# Tuning a minibinder against a Sphingomonadaceae cupin

The surface covered by this minibinder combined an exposed strand, a neighboring patch of loop and strand, and several charged side chains. It belonged to a cupin domain-containing protein from Sphingomonadaceae, and the sequence used may be just one domain. All structures and binding effects here came from computation, not from experiment.

Target: MTEGDIAIAPDARTGTLGKEQGFQFAETHAKEVRVMKGRRNWMEYLDYGVTDATNGRMRAQRIIVTGKTQGTGWHYHLCEMQFVYLFGGYIVFQLEDGRTLRLEAGDTVFIPGGFKHTEIDISEDFDCLEVSVPSNLGTVACDMPEIWRDRAVA

Starting binder: MTEAEREMIEAARPVLEELLGENLTTEQANRALAARLEDFAEDIDQETFEEIVFEMALEFAARRR

Here is the predicted structure of the unmutated complex.
Amino acid sequence: MTEGDIAIAPDARTGTLGKEQGFQFAETHAKEVRVMKGRRNWMEYLDYGVTDATNGRMRAQRIIVTGKTQGTGWHYHLCEMQFVYLFGGYIVFQLEDGRTLRLEAGDTVFIPGGFKHTEIDISEDFDCLEVSVPSNLGTVACDMPEIWRDRAVA
Amino acid sequence: MTEAEREMIEAARPVLEELLGENLTTEQANRALAARLEDFAEDIDQETFEEIVFEMALEFAARRR
Repeated sequence: MTEGDIAIAPDARTGTLGKEQGFQFAETHAKEVRVMKGRRNWMEYLDYGVTDATNGRMRAQRIIVTGKTQGTGWHYHLCEMQFVYLFGGYIVFQLEDGRTLRLEAGDTVFIPGGFKHTEIDISEDFDCLEVSVPSNLGTVACDMPEIWRDRAVA
Repeated sequence: MTEAEREMIEAARPVLEELLGENLTTEQANRALAARLEDFAEDIDQETFEEIVFEMALEFAARRR
């Protein structure tokens, strides 16, 4: 490794700096956050302005369950990555790798796009932060992974 | 729910019945639903359009057995 420069350039580790890409500093005060209704009447979303601040590169939103859920079915996200931090309640996943995973307040999960999962139990007081890259992720329904079908037969 | 969303859901039902008669995976049905209903994307925001398609694909998965 040559050290022709005095120091490692900042963009050698992260590429172009966010300010140079036109990303904006943004804050959201809790009492001023805009509540957005989802299509389902048992969910509400709080938009933190990150989609606009990053020109669609990243979304940060809070998701609050406000009614009874029945699970989400097997699916994956059309995105690069998704990170979730639980503020309250619980959620139970079944994963394409064969695990059952329960998360509670304070727990996190990182979900790469394309990773098949299903939420089989979401508490009525579920409350989380969800971060997605990019901001306009899609969701695709899929069949139950073979590993789970083999278990159902057995 | 807007009128356009209601109209999309109503239009999706016969499409779903047709697809249930075919030998498709759920992913294939999801794509086919999106394609057959694409005209509604002009009157419905993209995220809501995709959520409606997703819910119909879940119904496909539940009923195709």

The 65-residue binder initially met the target mainly through its second and third helices. Each candidate carried substitutions in the binder and was compared with the reference, meaning the best design so far.

## 1. Glu50Ile, Phe54Met

Predicted binding was weaker with Glu50Ile and Phe54Met, both in helix 3. Ile50 packed against the target's Gly138 and Thr139, where glutamate had made little contact. Met54 kept the phenylalanine's contacts with target His75, Thr139 and Ala141 but lost Val140, so the flexible chain may have filled this spot less well. The starting design remained the reference.

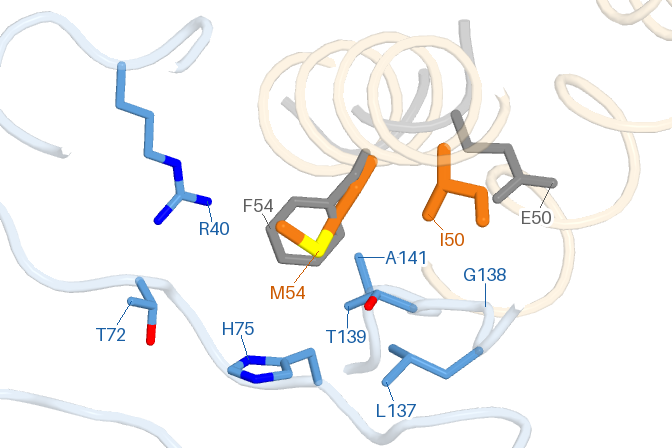
Phe54Met and Glu50Ile near target His75, Gly138, Thr139 and Ala141, with old side chains gray, new ones orange and target residues blue. These views use one predicted model apiece and draw its polar contacts as dashes; the discussion ignores those that don't recur across predictions.

## 2. Glu51Tyr, Ile52Gln, Phe54Met, Glu55Trp

Together, Glu51Tyr, Ile52Gln, Phe54Met and Glu55Trp were predicted to destabilize the complex severely. No reliable pose emerged. The binder's Glu51 and Glu55 had formed salt bridges with the target's Arg39 and Arg40, respectively, and uncharged aromatic rings could not reproduce that pairing.

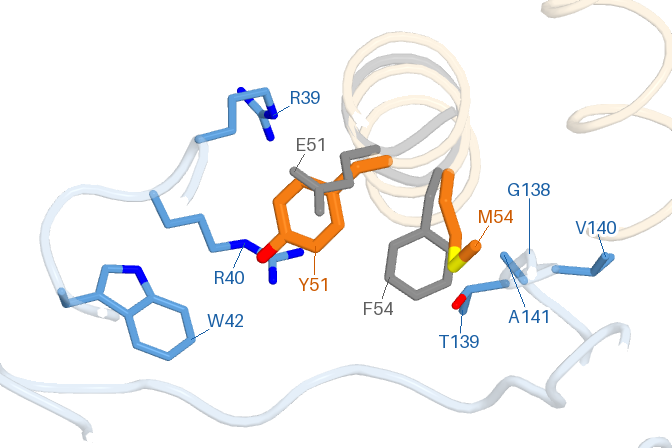
Phe54Met and Glu51Tyr overlaid on the reference pose, near target Arg39, Arg40 and Thr139.

## 3. Asn30Ser, Glu51Leu, Phe54Tyr, Ala57Glu

Computed binding fell sharply with Asn30Ser, Glu51Leu, Phe54Tyr and Ala57Glu, and the binder's placement became uncertain. Its Asn30, in helix 2, had hydrogen-bonded to the backbone of target Ala141. Serine may have been too short to do so, while leucine removed a charge facing target Arg39.

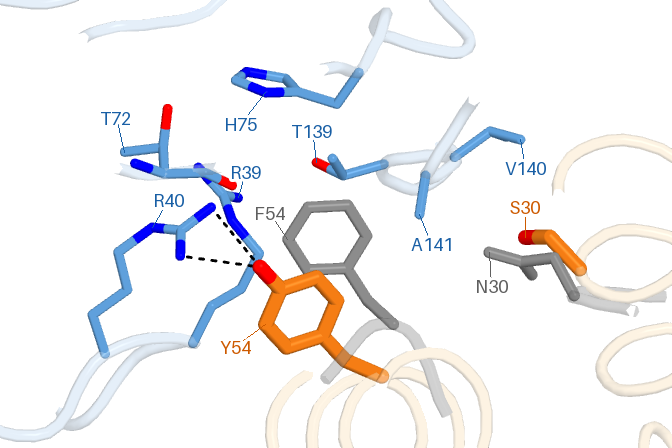
Phe54Tyr and Asn30Ser beside target His75, Val140 and Ala141.

## 4. Thr25Ile, Asn30Asp, Glu50Ile, Arg64Ala

The candidate carrying Thr25Ile, Asn30Asp, Glu50Ile and Arg64Ala came out far behind in the prediction. Its pose was unresolved. Alanine could not keep Arg64's salt bridge to target Asp143, and aspartate, though shaped like asparagine, lacked the amide hydrogens that may have served the bond to target Ala141.

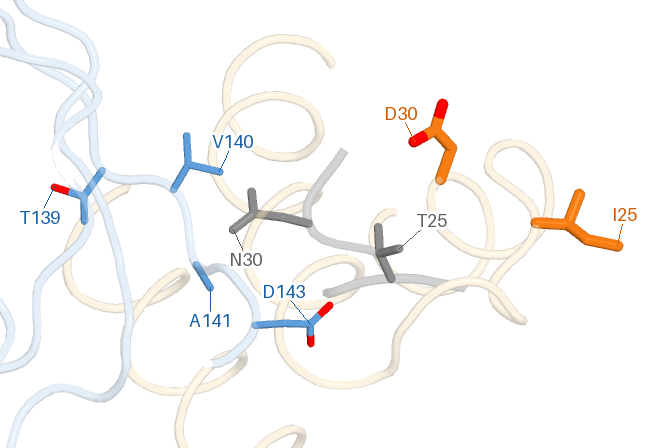
Asn30Asp and Thr25Ile overlaid on the reference pose, near target Val140, Ala141 and Asp143.

## 5. Thr26Tyr, Thr48Ser, Phe54Trp, Arg64Asn

Thr26Tyr, Thr48Ser, Phe54Trp and Arg64Asn were predicted to weaken binding greatly. The binder's Thr26 had nestled against target residues 141 to 143 and hydrogen-bonded to Asp143. Large rings at binder positions 26 and 54 might have crowded the interface, although there was no trustworthy pose to inspect.

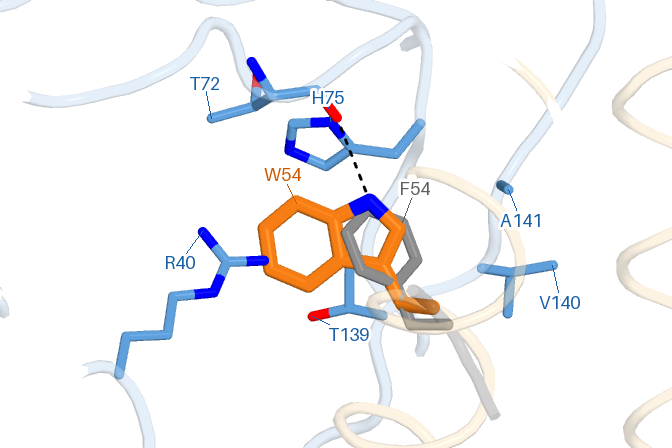
Phe54Trp beside target His75, Thr139, Val140 and Ala141.

## 6. Thr25Asn, Thr26Met, Glu51Gln, Phe54Ile

With Thr25Asn, Thr26Met, Glu51Gln and Phe54Ile, predicted binding was much weaker. The binder had no well-defined placement. Methionine removed Thr26's hydroxyl beside target Asp143 and glutamine neutralized a partner of target Arg39, either of which could have contributed.

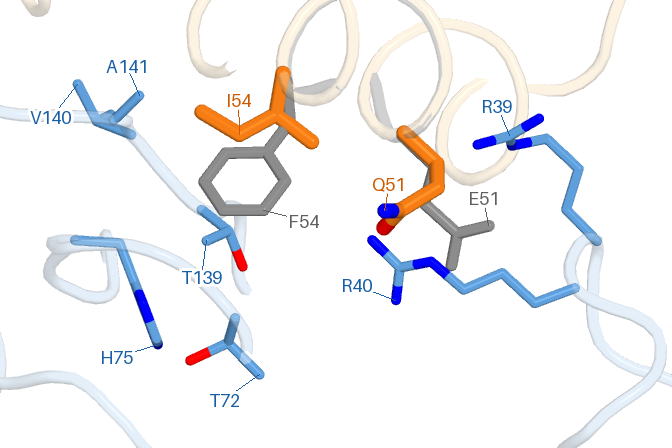
Phe54Ile and Glu51Gln overlaid on the reference pose, near target Arg39, His75 and Thr139.

## 7. Phe54Tyr, Glu55Leu

Computed binding went down with Phe54Tyr and Glu55Leu. Tyr54 retained the ring's packing and added hydrogen bonds to the target's His75 and the backbone of its Thr72 and Gly73. The binder's Arg31 also bonded to target Tyr76. Leu55, however, gave up the salt bridge to target Arg40 and found no lasting partner. The new bonds may not have repaid that loss, or the cost of taking a hydroxyl out of water.

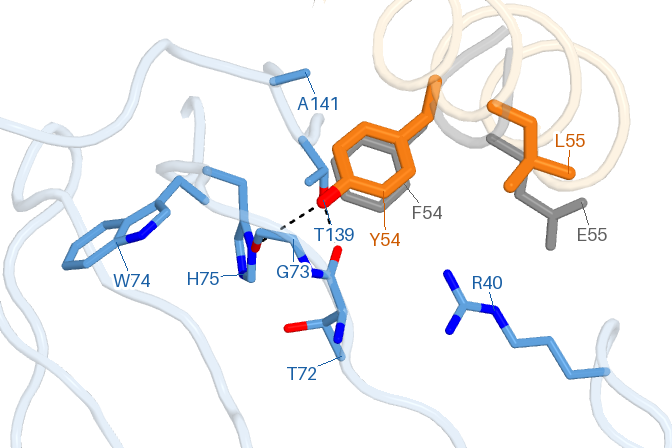
Phe54Tyr and Glu55Leu near target Arg40, Thr72, Gly73 and His75.

## 8. Glu27Lys, Glu47Asp, Glu51Gln, Glu55Gln

Glu27Lys, Glu47Asp, Glu51Gln and Glu55Gln left the candidate far behind in the prediction. In the reference, binder Glu27 had hydrogen-bonded to target Tyr76, and the other glutamates had paired with target Arg59, Arg39 and Arg40. No dependable pose remained, plausibly because so much negative charge had been withdrawn from an arginine-rich site.

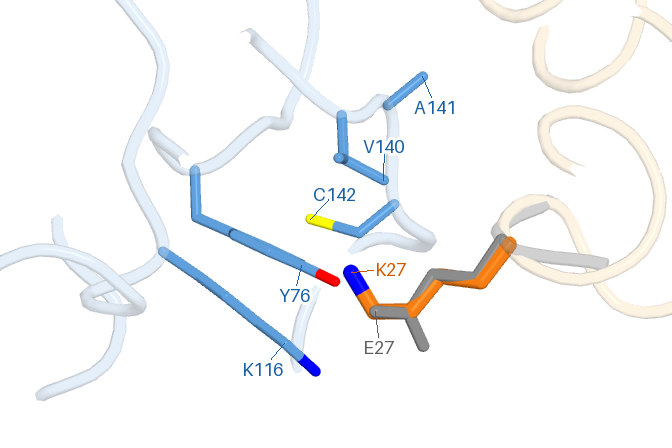
Glu27Lys overlaid on the reference pose, near target Tyr76, Lys116 and Cys142.

## 9. Glu27Asp, Thr48Val, Glu51Phe, Phe54Leu

A large destabilization of the complex was predicted for Glu27Asp, Thr48Val, Glu51Phe and Phe54Leu. The binder shifted, and its residue 27 traded target Tyr76 and Cys142 for a backbone-to-backbone bond with Ala141. Val48 slipped off target Arg39, while Phe51 lay against Arg39 and Arg40 with no charge to offer. Leu54 reached only target Thr139 and Ala141. Amid this rearrangement, no single cause stood out.

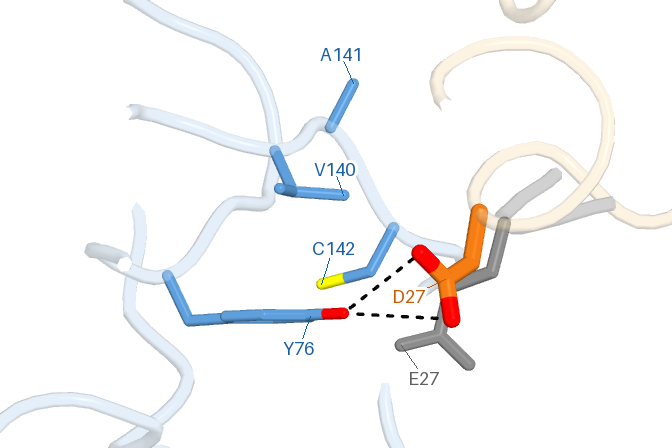
Glu27Asp near target Tyr76, Ala141 and Cys142.

## 10. Glu55Asp, Leu58Thr

Glu55Asp and Leu58Thr left predicted binding about the same. Asp55 formed salt bridges with both Arg39 and Arg40 of the target, where glutamate had reached only Arg40. Thr58 merely grazed the target, giving up leucine's packing on Gly73 and Ala141. The two effects may have cancelled, and the reference was unchanged.

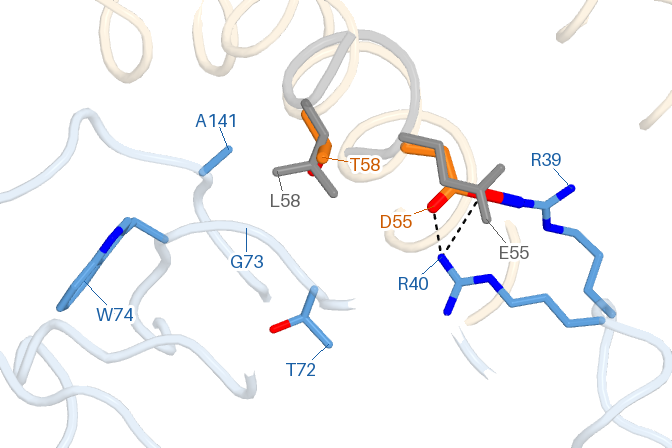
Leu58Thr and Glu55Asp near target Arg39, Arg40, Gly73 and Ala141.

## 11. Asn30Gln, Glu50Asp, Glu51Lys, Glu55Ala

Computed binding dropped steeply with Asn30Gln, Glu50Asp, Glu51Lys and Glu55Ala. The binder could not be placed with confidence. Repulsion was a likely contributor, since Lys51 put a positive charge where glutamate had paired with target Arg39, and Ala55 removed the acid facing target Arg40.

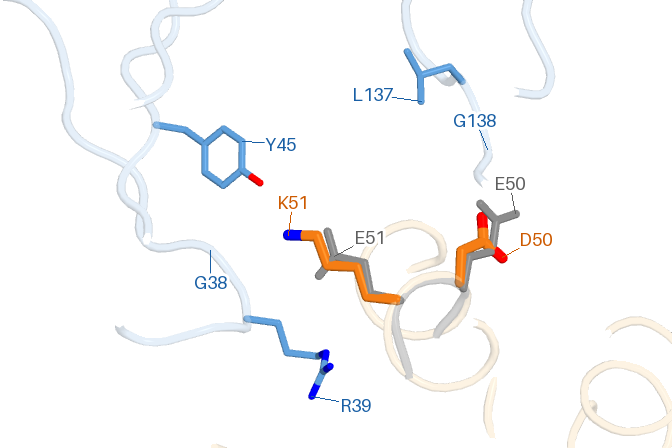
Glu50Asp and Glu51Lys overlaid on the reference pose, near target Arg39, Leu137 and Gly138.

## 12. Asn30His, Phe54Met, Glu55Asp, Ala61Lys

The combination of Asn30His, Phe54Met, Glu55Asp and Ala61Lys was predicted to weaken binding. His30 bonded to the target backbone at Thr139 as well as Ala141, Lys61 reached it at Cys142, and Asp55 held target Arg40. But Met54 lost target His75 and Val140, and the binder's Thr26 and Leu58 stopped packing on target Asp143 and Gly73, respectively. Thinner packing may have outweighed the added hydrogen bonds.

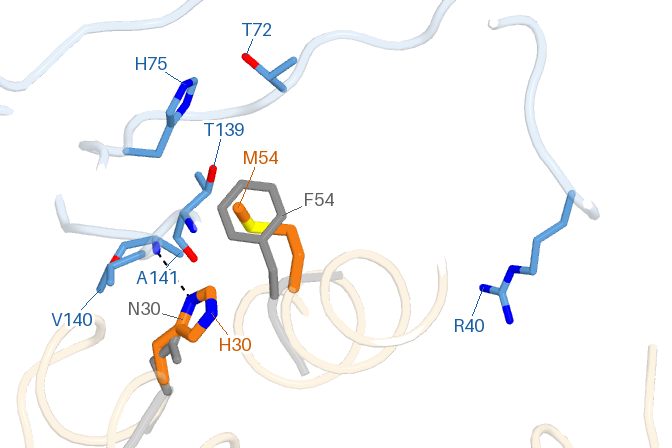
Phe54Met and Asn30His beside target His75, Thr139, Val140 and Ala141.

## 13. Thr48Val, Ala57Leu

Predicted binding was far weaker after Thr48Val and Ala57Leu. Locally, little changed: Val48 still rested on target Arg39, and Leu57 only brushed target Ala141. Elsewhere, binder Leu58 gained contact with target Thr72, while binder Asn30 lost its bond to the Ala141 backbone. That loss may have mattered, but the contacts did not fully explain so large a drop.

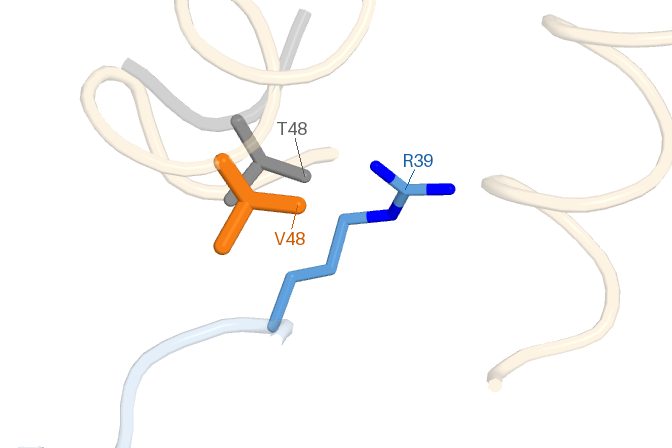
Thr48Val next to target Arg39.

## 14. Glu50Asp, Glu51Asp

Glu50Asp and Glu51Asp were predicted to stabilize the complex. Both shortened a helix 3 side chain while keeping its charge. Asp50 settled against target Gly138, which glutamate had scarcely reached. Asp51 stayed against target Arg39, though without a salt bridge in this model, and binder Leu58 lost target Gly73. Shorter acids have less flexibility to lose on binding, but the contacts offered no clear explanation. This candidate became the reference.

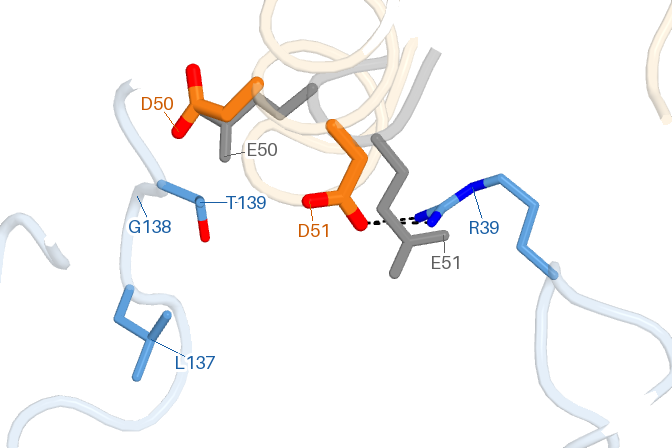
Glu50Asp and Glu51Asp near target Arg39, Gly138 and Thr139.

## 15. Asp45Leu, Phe54Tyr

Against the new reference, Asp45Leu with Phe54Tyr came out behind in the prediction. Binder position 45, in a loop, made no lasting target contact either way. Tyr54 hydrogen-bonded to target His75 and the Thr72 backbone, while binder Thr26 lost its packing on target Asp143. As in candidate 7, tyrosine's extra bonds did not bring a better result, perhaps because they only replaced bonds to water.

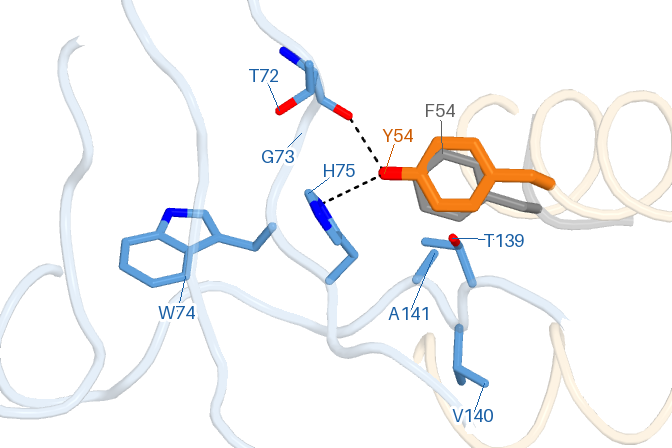
Phe54Tyr beside target Thr72, His75 and Thr139.

## 16. Arg6Glu, Asn30His, Phe54Leu, Leu58Phe

Computed binding rose sharply with Arg6Glu, Asn30His, Phe54Leu and Leu58Phe. Leu54 kept the target's Thr139 and Ala141 but released His75 and Val140. One helical turn along, Phe58 spread over target Thr72, Gly73, His75 and Ala141, where leucine had packed only on Ala141. In effect the ring had moved, perhaps to a better seat, since glycine leaves room for a flat side chain to lie close.

His30 preserved the bond to the target's Ala141 backbone and packed on both Val140 and Ala141. Binder Glu55 gained a salt bridge to target Arg39, while binder Glu27 left target Tyr76 and lay against Cys142. Glu6, in helix 1, made no persistent contact. His30 and Leu54 had each appeared in losing candidates, so the combination may have mattered. All four substitutions were carried into the new reference.

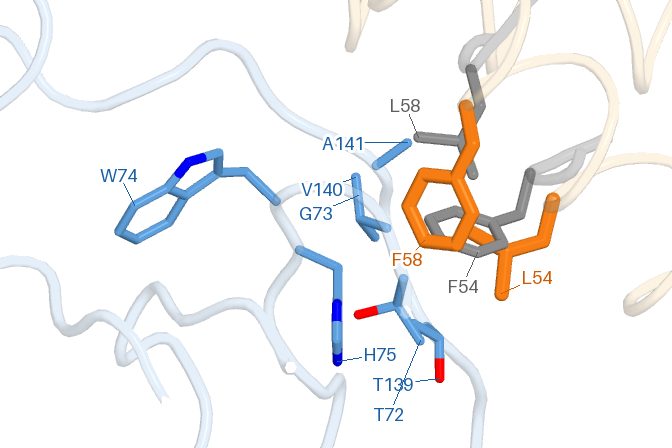
Phe54Leu and Leu58Phe against target Thr72, Gly73, His75, Thr139 and Ala141.

## 17. Glu5Gln, His30Leu, Glu55Asp, Arg64Ile

Glu5Gln, His30Leu, Glu55Asp and Arg64Ile were predicted to destabilize the complex greatly. No convincing pose was found. Leucine's side chain could not hydrogen-bond to target Ala141, and isoleucine could not pair with target Asp143. These seemed likelier causes than Asp55, which had kept its salt bridging in candidates 10 and 12.

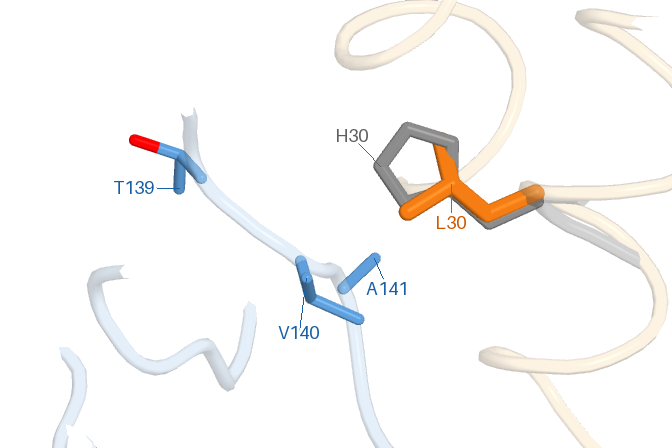
His30Leu overlaid on the reference pose, near target Thr139, Val140 and Ala141.

## 18. Thr25Arg, Glu55Trp, Phe58Thr, Arg64Lys

Predicted binding became much weaker with Thr25Arg, Glu55Trp, Phe58Thr and Arg64Lys. Lys64 maintained the salt bridge to target Asp143, which Arg25, like threonine before it, hardly contacted. The damage probably lay in helix 3: Trp55 abandoned target Arg39 and Arg40, and Thr58 only skimmed the patch that phenylalanine had covered.

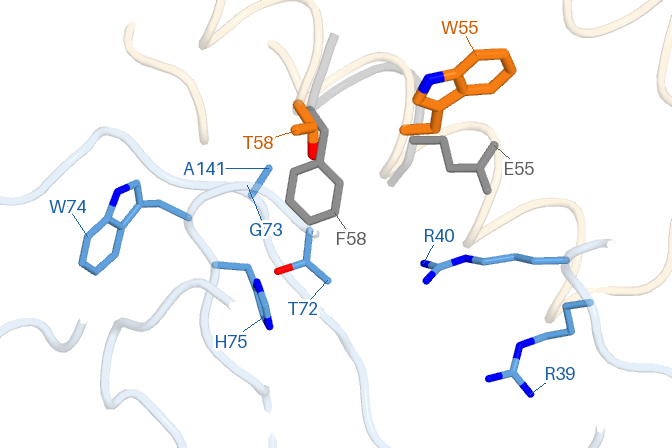
Phe58Thr and Glu55Trp near target Arg39, Arg40, Gly73 and His75.

## 19. Glu27Ala, Asp51Glu, Phe58Leu, Arg64Glu

The candidate with Glu27Ala, Asp51Glu, Phe58Leu and Arg64Glu finished far behind in the prediction. Its pose was too uncertain to interpret. Glu64 put a like charge where arginine had paired with target Asp143, and Leu58 removed the ring from the target's Gly73 patch. Both were plausible liabilities, as was lengthening binder Asp51, which in this reference formed a salt bridge with target Arg39.

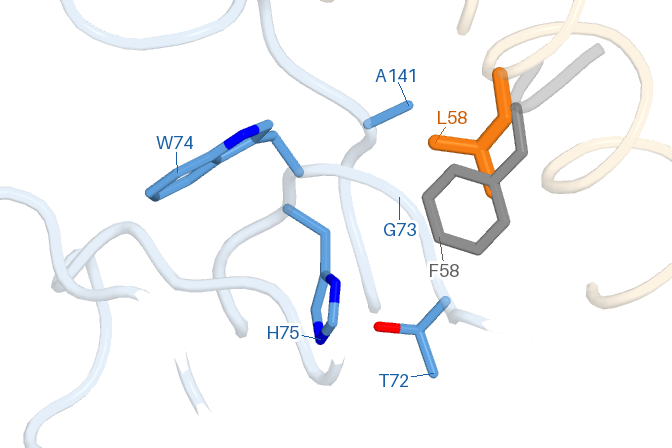
Phe58Leu beside target Thr72, Gly73, His75 and Ala141.

## What this target wants from a binder

The best design was candidate 16, which carried Arg6Glu, Asn30His, Glu50Asp, Glu51Asp, Phe54Leu and Leu58Phe. Its interface was modelled with confidence, and its predicted binding was far stronger than that of the starting design.

Final binder: MTEAEEEMIEAARPVLEELLGENLTTEQAHRALAARLEDFAEDIDQETFDDIVLEMAFEFAARRR

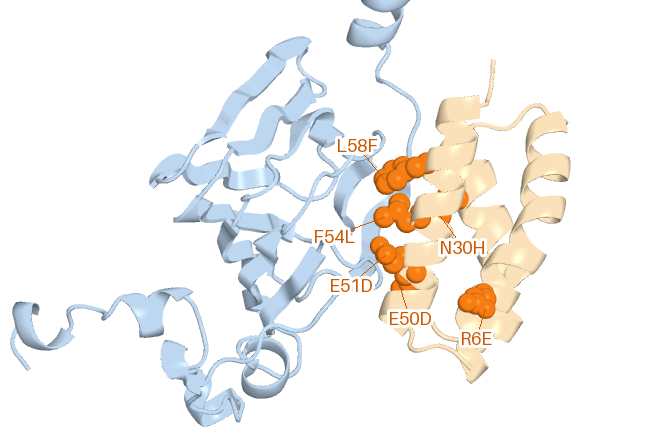
The final complex, with the target pale blue, the binder pale orange and side chains that differ from the start shown as orange spheres.

The predictions favored close packing around the target's Ala141. The binder's Leu54 covered target Thr139 and Ala141, while its aromatic Phe58 extended over target Thr72, Gly73 and His75. From helix 2, His30 combined packing with a hydrogen bond to the target backbone, and the small, polar Thr26 bonded to target Asp143.

Around that core, the predictions favored complementary charges: acids at binder positions 51 and 55 for target Arg39 and Arg40, with binder Ile52 packed against Arg39, and a basic residue at binder position 64 for target Asp143. The short Asp50 and Asp51 did better as a pair than glutamates.

Candidates fared poorly in the predictions when they neutralized or reversed those charges, enlarged Thr26, put a nonpolar residue at position 30, or used methionine or tyrosine at position 54. Because every candidate changed several residues, these preferences are best read as guidance on combinations rather than as proven effects of single substitutions.